# Antibody contacts on the helices of a bacteriocin immunity protein

A helical surface that mixes nonpolar patches with amides and carboxylates poses a chemical problem: a binder must cover the greasy parts while leaving each polar group a partner or access to water. Here that surface belongs to a bacteriocin immunity protein from Companilactobacillus sp., and the binder is an antibody Fv.

Target: MNDNNQEINQLLDLLGQTYSDPQVQRNPSLKNLLQTVAADLEQSKDIELIINKYFKSLSLADSLSQSSTLNKLIVTLKNHSS

Starting design: VH: EVKLHQSGAELVNPGASVKISCKAPGYSFSGFATEWVKQRPGHGLEWIGEIIVASGLTNYNEKFKDKATFTADTSSNTAYMQLSSLTSDDSAVYYCAKFYGIYWGQGTTVTVSS VL: DIELTQSPSSMYASLGERVTITCKASQDIDILLNWFQQKPGKSPKTLIYHTDKLKDGVPSRFSGSGSGQDYSLIISSLEFEDMGIYYCLQNNDFPITFGGGTKLELK

In silico complex, binder last:
């Protein structure tokens, strides 16, 4: 198993955890966004593409939300670039 | 393209039950909802409800709450829908889907004999 | 339940024509509207999600627009492979609901 596939699966798991957060489940717009991000990541296998395409939308949602799992997702995406 | 795999066609008697499976590729989708959709010949589509395989969390369309029961097997990443007390109105193609239609199953035809 | 009313229910169009299909919701659905296509005997295929976002792999001749209660799917220049039935779907409120469909046929 190569490291890129393992990193993608770990990020997909974190996206799933964020999606399942009750605060997220009560927000249709955020639910839809997270499902879209996960599908695009799985299809593209390209984490940088996902960051370029969705990071601003996710960051805005994080700033408006009280979800600690969404914040963890944002931090994880930031740290990927370093 | 990722494909959801559904169990095969069913021919059943009125009053019986049927259980349809929907298997998603990989563990990565278990945290997201699996949608169930009914399509009757010459009719539109109806959302039956959804289940999150990883948690067992469900949401049902009120119209189907006494007809459909969702279960899941996390180890195989498989969602199930059981349809009970079958009548001719239940004859339809049933689809599973992820991400509000980004991935669809191939459909499972259920035919309730008269 | 939120009702989605599609117009027209069916139409004929020529290759190269611009086609517009509409979906009107019974209440504001906050741009949470997807468009998908279904060909006879085939599974549905999503084209547009979140009103105007093109699914990866879908030709750029497809676009979507709208807000509030009024949404449109546009095919800028019709191709032979675009024949089929088009549906809208909303996921702003449960139950998720679908439009009645628009059958698109070659003239």
């Amino acid at each position: 198993m190569n490291d890129n596939n393992q990193e993608i699966n770990q990020l997909l798991d974190l996206l799933g955890q964020t999606y399942s957060d009750p605060q997220v489940q009560r927000n249709p717009s955020l639910k839809n966004l997270l499902q879209t991000v996960a599908a695009d990541l799985e299809q593209s296998k390209d984490i940088e593409l996902i960051i370029n395409k969705y990071f601003k939308s996710l960051s805005l949602a994080d700033s408006l939300s009280q979800s600690s799992t969404l914040n963890k997702l944002i931090v994880t995406l930031k740290n990927h670039s370093s | 393209e990722v494909k959801l795999h559904q169990s095969g066609a069913e021919l059943v008697n009125p009053g019986a039950s049927v259980k349809i499976s929907c298997k998603a590729p990989g563990y990565s989708f278990s945290g997201f909802a699996t949608e169930w959709v009914k399509q009757r010949p010459g009719h539109g589509l109806e959302w039956i409800g959804e289940i999150i395989v990883a948690s067992g969390l469900t949401n049902y369309n009120e119209k189907f709450k006494d007809k459909a029961t969702f279960t899941a097997d996390t180890s195989s990443n498989t969602a199930y829908m059981q349809l009970s007390s079958l009548t001719s109105d239940d004859s339809a193609v049933y689809y599973c889907a992820k991400f509000y239609g980004i991935y669809w199953g191939q459909g499972t035809t259920v035919t309730v004999s008269s | 339940d939120i009702e989605l009313t599609q117009s027209p229910s069916s139409m004929y169009a020529s290759l190269g024509e611009r086609v517009t299909i509409t979906c009107k919701a019974s209440q504001d659905i906050d741009i949470l509207l997807n468009w998908f296509q279904q060909k006879p005997g085939k599974s549905p295929k999503t084209l547009i999600y979140h009103t105007d976002k093109l699914k990866d792999g879908v030709p750029s001749r497809f676009s979507g627009s709208g807000s509030g209660q009024d949404y449109s799917l546009i095919i800028s220049s019709l191709e032979f492979e675009d024949m089929g039935i088009y549906y809208c779907l909303q996921n702003n409120d449960f139950p998720i609901t679908f439009g009645g469909g628009t059958k698109l046929e070659l003239k």

All structures and effects on binding are a prediction model's presumably reasonable guesses, and none is measured. Numbering is sequential along each chain rather than by an antibody scheme. Binder residues carry VH or VL, and unprefixed residues belong to the target. Each design modifies the running best, initially the starting design, and its swaps carry forward only where stated.

## The heavy-chain loops around G16 and A38

Design 1 combines VH G31Y, VH F99L and VL I96N. The glycine grazes G16, Y19 and S20, the phenylalanine rests on A38, and the isoleucine has no stable contact. Predicted binding versus the running best: about equivalent. VH Y31 covers D13, G16 and Q17, while VH L99 sits loosely. VH Y100 gains hydrogen bonds to T36 and the N32 backbone, and VH Y103 loses one to Q43. Gains and costs may cancel.

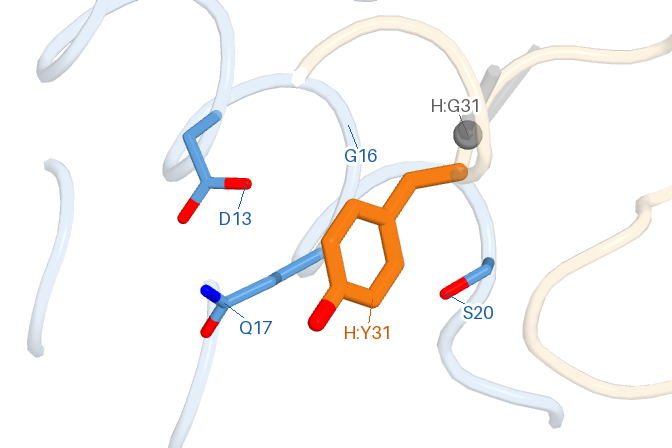
VH G31Y beside D13, G16, Q17 and S20, with the old side chain gray, the new one orange and target residues blue. Only one of the repeated predictions is pictured each time, with dashes for its possible hydrogen bonds; the discussion ignores those that don't recur across predictions.

Design 2 pairs VH F99L, at the A38 contact, with VL N91Q, where the asparagine brushes N32. Relative to the running best, predicted affinity is raised, and both swaps carry forward. VH L99 and VL Q91 touch the target only lightly, but VH Y100 again bonds to N32 and T36, and VH I52 reaches Q25. The smaller leucine may let CDR-H3 settle, although neither swap is tested alone.

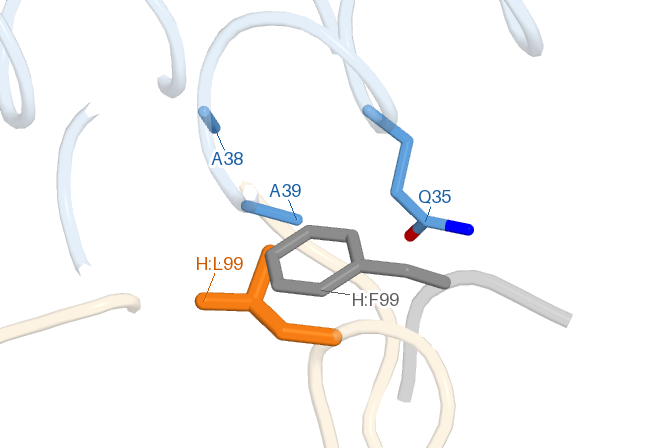
VH F99L with target Q35, A38 and A39.

Design 3 makes VH G31Y and VH L99F, replacing light contacts around G16 and at Q35 and A38. The pair weakens the modelled association. VH Y31 meets D13, G16 and Q17, and VH F99 presses on Q35, A38 and A39, but VH Y100 loses its bonds to N32 and T36. This supports the idea that phenylalanine hinders its neighbor.

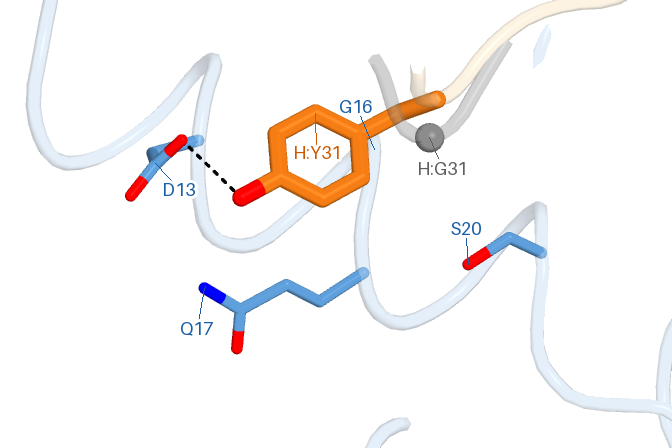
VH G31Y with target D13, G16, Q17 and S20.

Design 4 joins VH G31Y to VH S55N, at two positions that skim S20. Once these swaps are made, the binder is expected to grip more loosely than the running best. VH N55 bonds to the S20 backbone and VH Y31 lies against G16 and Q17, while VH Y100 trades its N32 and T36 bonds for one to Q35. Bulk at VH 31 may shift the whole binder.

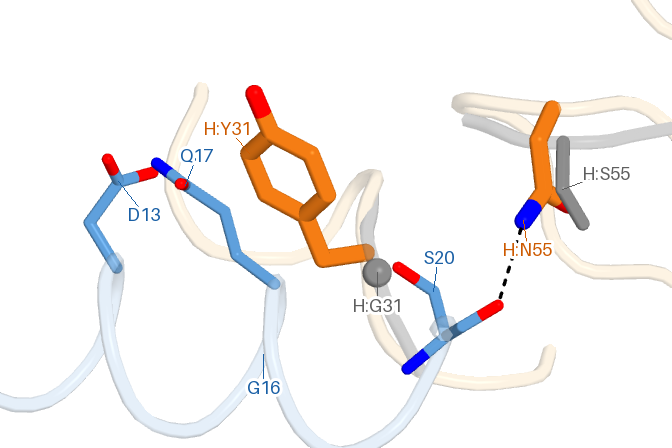
VH G31Y and VH S55N with target D13, G16, Q17 and S20.

## The acidic edge at E42 and the Y19 patch

Design 5 carries VH Y27A and VH Y103E. The first tyrosine contacts N9, and the second lies against E42 and hydrogen-bonds to it. This variant is predicted to lose much affinity. VH A27 only grazes D13, VH E103 has no lasting contact, and the salt bridge from VL K53 to D40 disappears. Lost ring packing and a carboxylate near acidic E42 are both plausible causes.

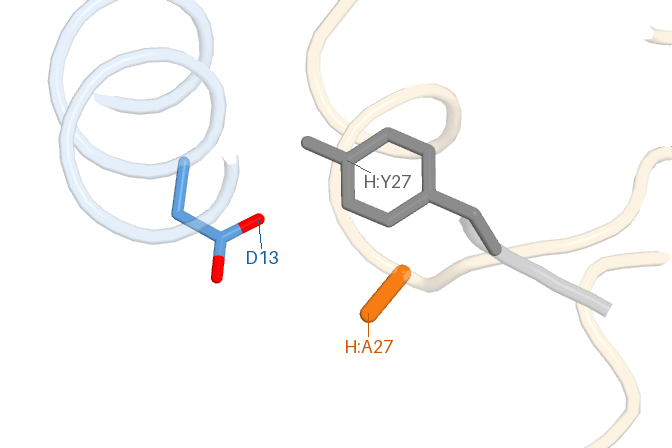
VH Y27A near target D13, with the old binder laid onto the new pose.

Design 6 makes VH Y100R, VH Y103F and VL Y49R. These tyrosines engage, respectively, N32, Q35 and T36; E42; and A39, D40 and Q43. Predicted binding versus the running best: far weaker. No reliable pose emerges, so contacts cannot explain the result. Two flexible, charged arginines may be poor substitutes for flat rings against a helix.

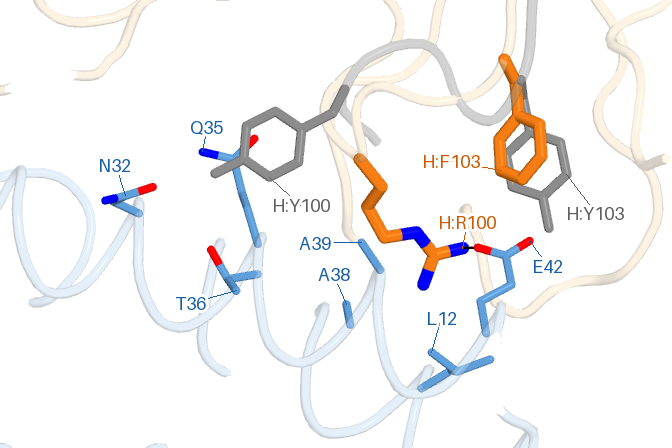
VH Y100R and VH Y103F with target residues including N32, Q35, T36 and E42.

Design 7 introduces VH G31K, VH I52G and VH L99D. The isoleucine covers Y19, S20 and Q25, while the other two make glancing contacts. Computed affinity is greatly lowered, and the binder's placement becomes uncertain. Uncovering Y19, burying an aspartate near A38 and crowding G16 could each contribute.

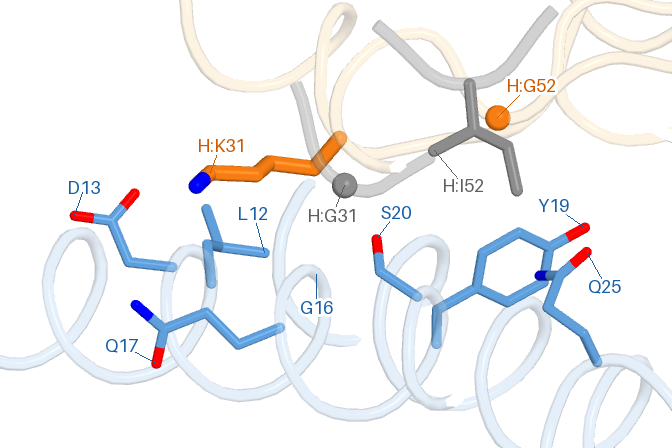
VH G31K and VH I52G with target residues including G16, Y19, S20 and Q25.

Design 8 tries VH G31L, at the glycine beside G16, and VL L32F, at the leucine against N32. Together they weaken the predicted association. VH L31 meets D13 and G16, and VL F32 keeps the N32 contact, but VH Y27 leaves N9 and VH I102 leaves A39. Filling the space at VH 31 again seems to disturb the fit elsewhere.

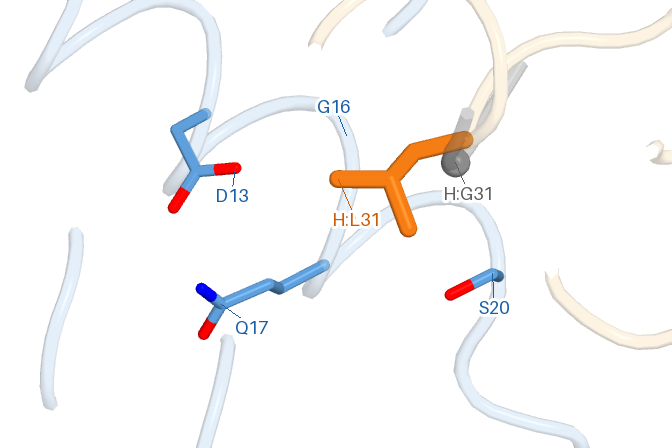
VH G31L with target D13, G16, Q17 and S20.

Design 9 applies VH Y27F and VH Y103D to the tyrosines on N9 and E42. With these swaps, the binder is expected to grip far more loosely. VH F27 rests on D13, VH D103 finds no steady partner, and VH Y100 loses its T36 bond. Because a ring survives at VH 27 this time, suspicion falls mainly on replacing the VH 103 ring with an acid.

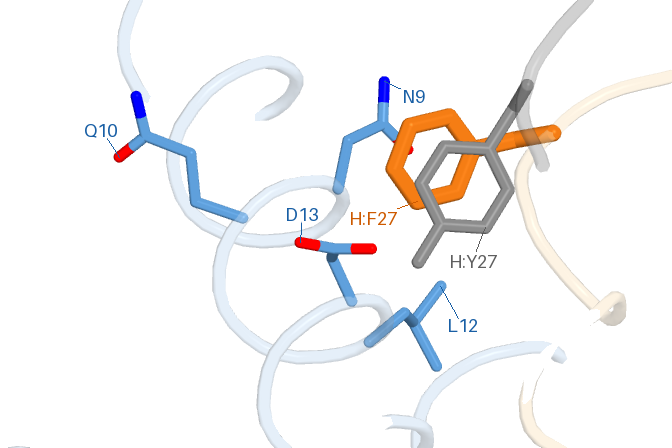
VH Y27F with target N9, Q10, L12 and D13.

## The N32–Q43 stretch and the N9–S20 helix

Design 10 combines VH Y100L with VL K55L. The tyrosine bonds to N32 and T36 and lies over Q35 and T36, while the lysine just reaches Q43. The variant is predicted to roughly keep the affinity of the running best, which stays unchanged. VH L100 still contacts Q35, and VL L55 settles against Q43. Either the tyrosine's hydrogen bonds are worth little here or the new packing compensates.

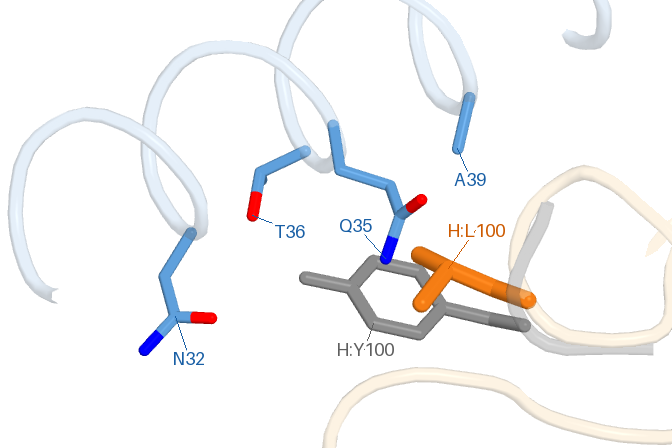
VH Y100L with target N32, Q35, T36 and A39.

Design 11 makes VH Y27V, VL Y49V and VL F94W. VH Y27 touches N9, the framework residue VL Y49 spans A39 and Q43 and bonds to D40, and VL F94 grazes K31. Predicted binding versus the running best: weaker. VL W94 now leans on K31, but VH V27 only brushes E42 and VL V49 loses hold. Short valines probably give up more than the tryptophan adds.

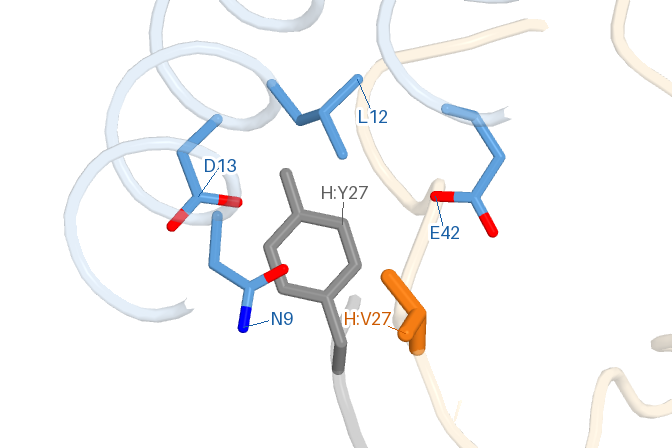
VH Y27V with target N9, L12, D13 and E42.

Design 12 swaps two serines, with VH S28H and VH S55N. In the running best, the first has no stable contact and the second skims S20. Modelled affinity is raised, and both swaps carry forward. VH H28 lies across N9, L12 and D13 as VH Y27 leaves N9, and VH N55 bonds to the S20 backbone. Both longer side chains seem to bridge gaps. Design 4 shares the asparagine, so the different outcomes point to the histidine helping, VH Y31 hurting, or both.

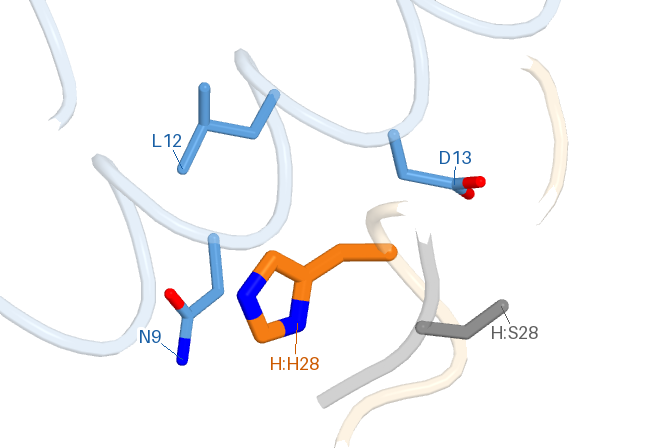
VH S28H with target N9, L12 and D13.

Design 13 brings together VH Y27F, VH L99H and VL Y49G. VH Y27 now grazes D13, VH L99 skims Q35, A38 and A39, and VL Y49 holds A39, D40 and Q43. The swaps greatly weaken the predicted association. VH H99 presses on A38 and A39, but VH F27 and VL G49 make no lasting contact, and VH F29 leaves L12 and E42. The missing VL ring and a polar ring at VH 99 may both cost.

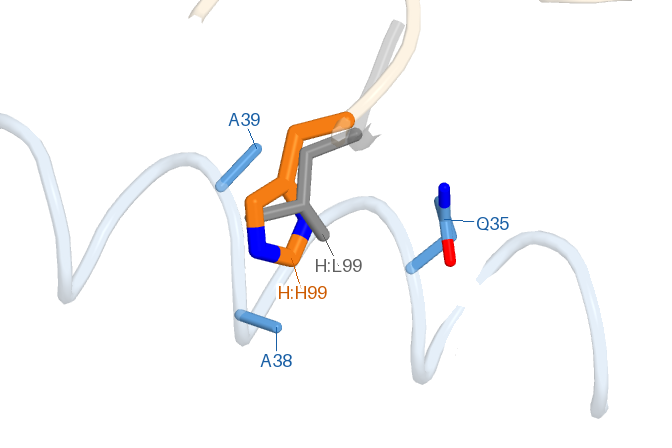
VH L99H with target Q35, A38 and A39.

Design 14 uses VH Y100V and VL Y49V, replacing the tyrosines over Q35 and T36 and over A39 and Q43. Once they are made, the binder is expected to grip more loosely. VH V100 retains only Q35, VL V49 scarcely reaches T36, and the links from VL K53 to D40 and VL D56 to Q43 vanish. The VL tyrosine may help position these polar neighbors.

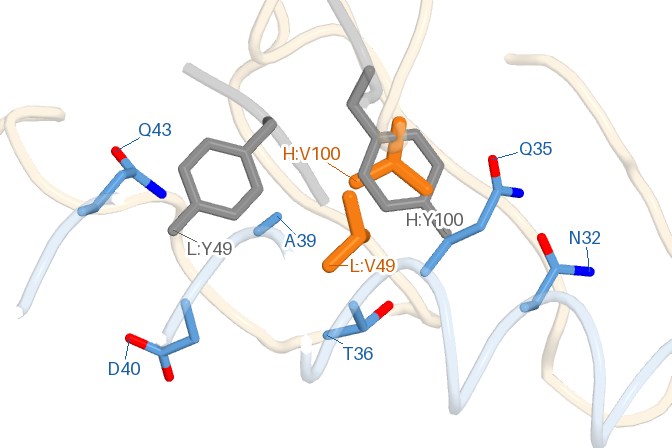
VH Y100V and VL Y49V with target N32, Q35, T36, A39, D40 and Q43.

Design 15 introduces VH G31D and VL Q91D. The glycine lies lightly on G16, Y19 and S20, and the glutamine on N32 and Q35. This variant is predicted to lose affinity. VH D31 contacts G16 and Q17 and bonds to S20, VL D91 grazes N32, and VH H28 leaves D13. Stripping water from the carboxylates may cost more than the new contacts repay.

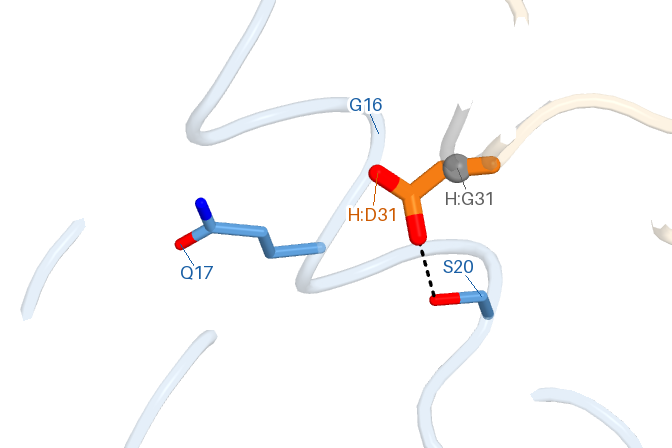
VH G31D with target G16, Q17 and S20.

## The base of CDR-H3 and the CDR-H1 rings

Design 16 makes VH I102L, VH Y103F and VL I31G. VH I102 rests on A39 and Q43, VH Y103 touches and bonds to E42, and VL I31 has no stable contact. Predicted binding versus the running best: stronger, so all three carry forward. VH L102 adds E42 to its contacts, VH F103 stays against E42 without the hydrogen bond, and VL G31 remains unengaged. The hydroxyl appears dispensable and leucine may fit better, but no swap is isolated.

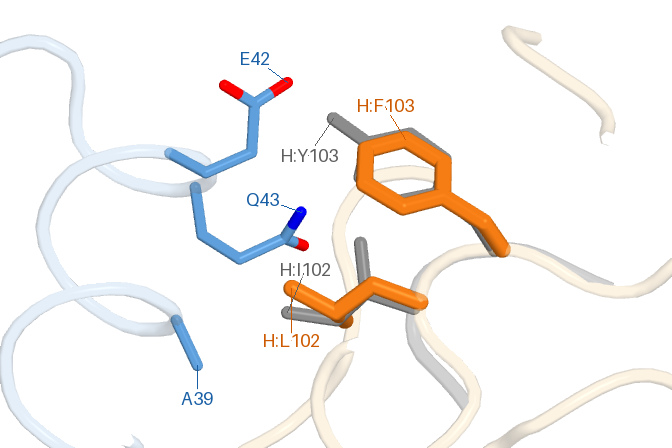
VH I102L and VH Y103F with target A39, E42 and Q43.

Design 17 pairs VH Y27I with VH F103V, replacing rings that graze D13 and rest on E42, respectively. Computed affinity is sharply lowered. VH I27 still brushes D13, but VH V103 and VH L102 both lose E42, and VH F29 loses L12. No charge is added, which suggests that ring loss itself matters, though both positions change together.

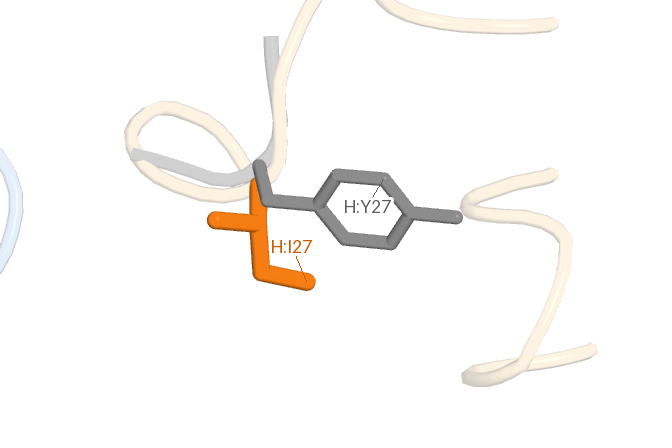
VH Y27I, with no target residue close enough to be drawn.

Design 18 makes VH F32R and VH F103I. The first ring nests among L15, G16, Y19 and A38, and the second lies on E42. The swaps greatly weaken the predicted association, leaving no trustworthy pose from which to read contacts. Arginine probably suits that nonpolar hollow poorly, and losing the VH 103 ring may add to the cost.

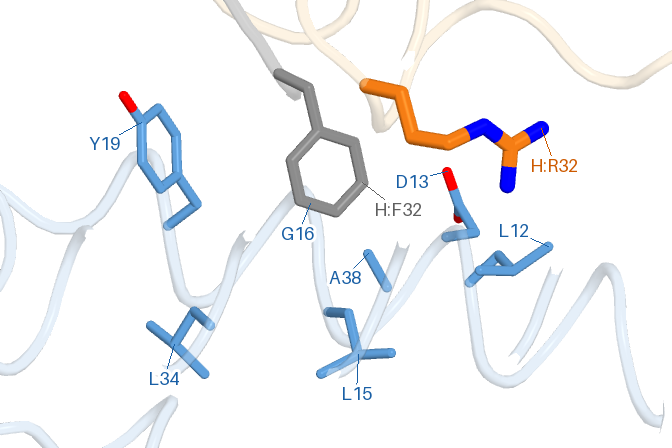
VH F32R with target residues including L15, G16, Y19 and A38.

## The whole interface

The overall best is design 16, predicted to bind far better than the start and with a confidently modelled interface. It carries VH S28H, VH S55N, VH F99L, VH I102L, VH Y103F, VL I31G and VL N91Q.

Final design: VH: EVKLHQSGAELVNPGASVKISCKAPGYHFSGFATEWVKQRPGHGLEWIGEIIVANGLTNYNEKFKDKATFTADTSSNTAYMQLSSLTSDDSAVYYCAKLYGLFWGQGTTVTVSS VL: DIELTQSPSSMYASLGERVTITCKASQDIDGLLNWFQQKPGKSPKTLIYHTDKLKDGVPSRFSGSGSGQDYSLIISSLEFEDMGIYYCLQQNDFPITFGGGTKLELK

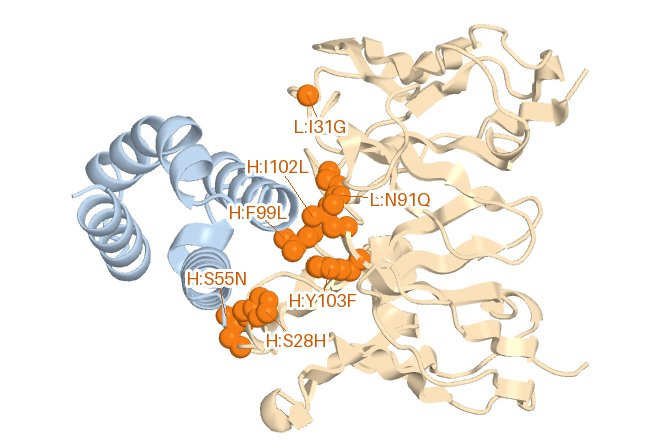
The final complex, with the target pale blue, the binder pale orange and side chains that differ from the start as orange spheres.

Along the N9–S20 helix, the predictions favor nonpolar packing bordered by hydrogen bonds. VH F32 fills the hollow between L15, G16, Y19 and A38, VH F29 touches L12, and VH I52 covers Y19. At the ends, VH H28 bonds to N9 and VH N55 to the S20 backbone.

Along N32–Q43, they favor leucines at VH 99 and VH 102, an aromatic ring at VH 103 that needs no hydroxyl, and tyrosine at VL 49, with VL K53 pairing with D40. VH 100 suits tyrosine, although leucine is tolerated alongside VL K55L.

The predictions disfavor acids or branched aliphatic residues at VH 103, small residues at VL 49, new charges on nonpolar patches, and replacing VH G31, even when the replacement adds contacts. Because every design changes several residues, these preferences are inferences, firmest where they recur.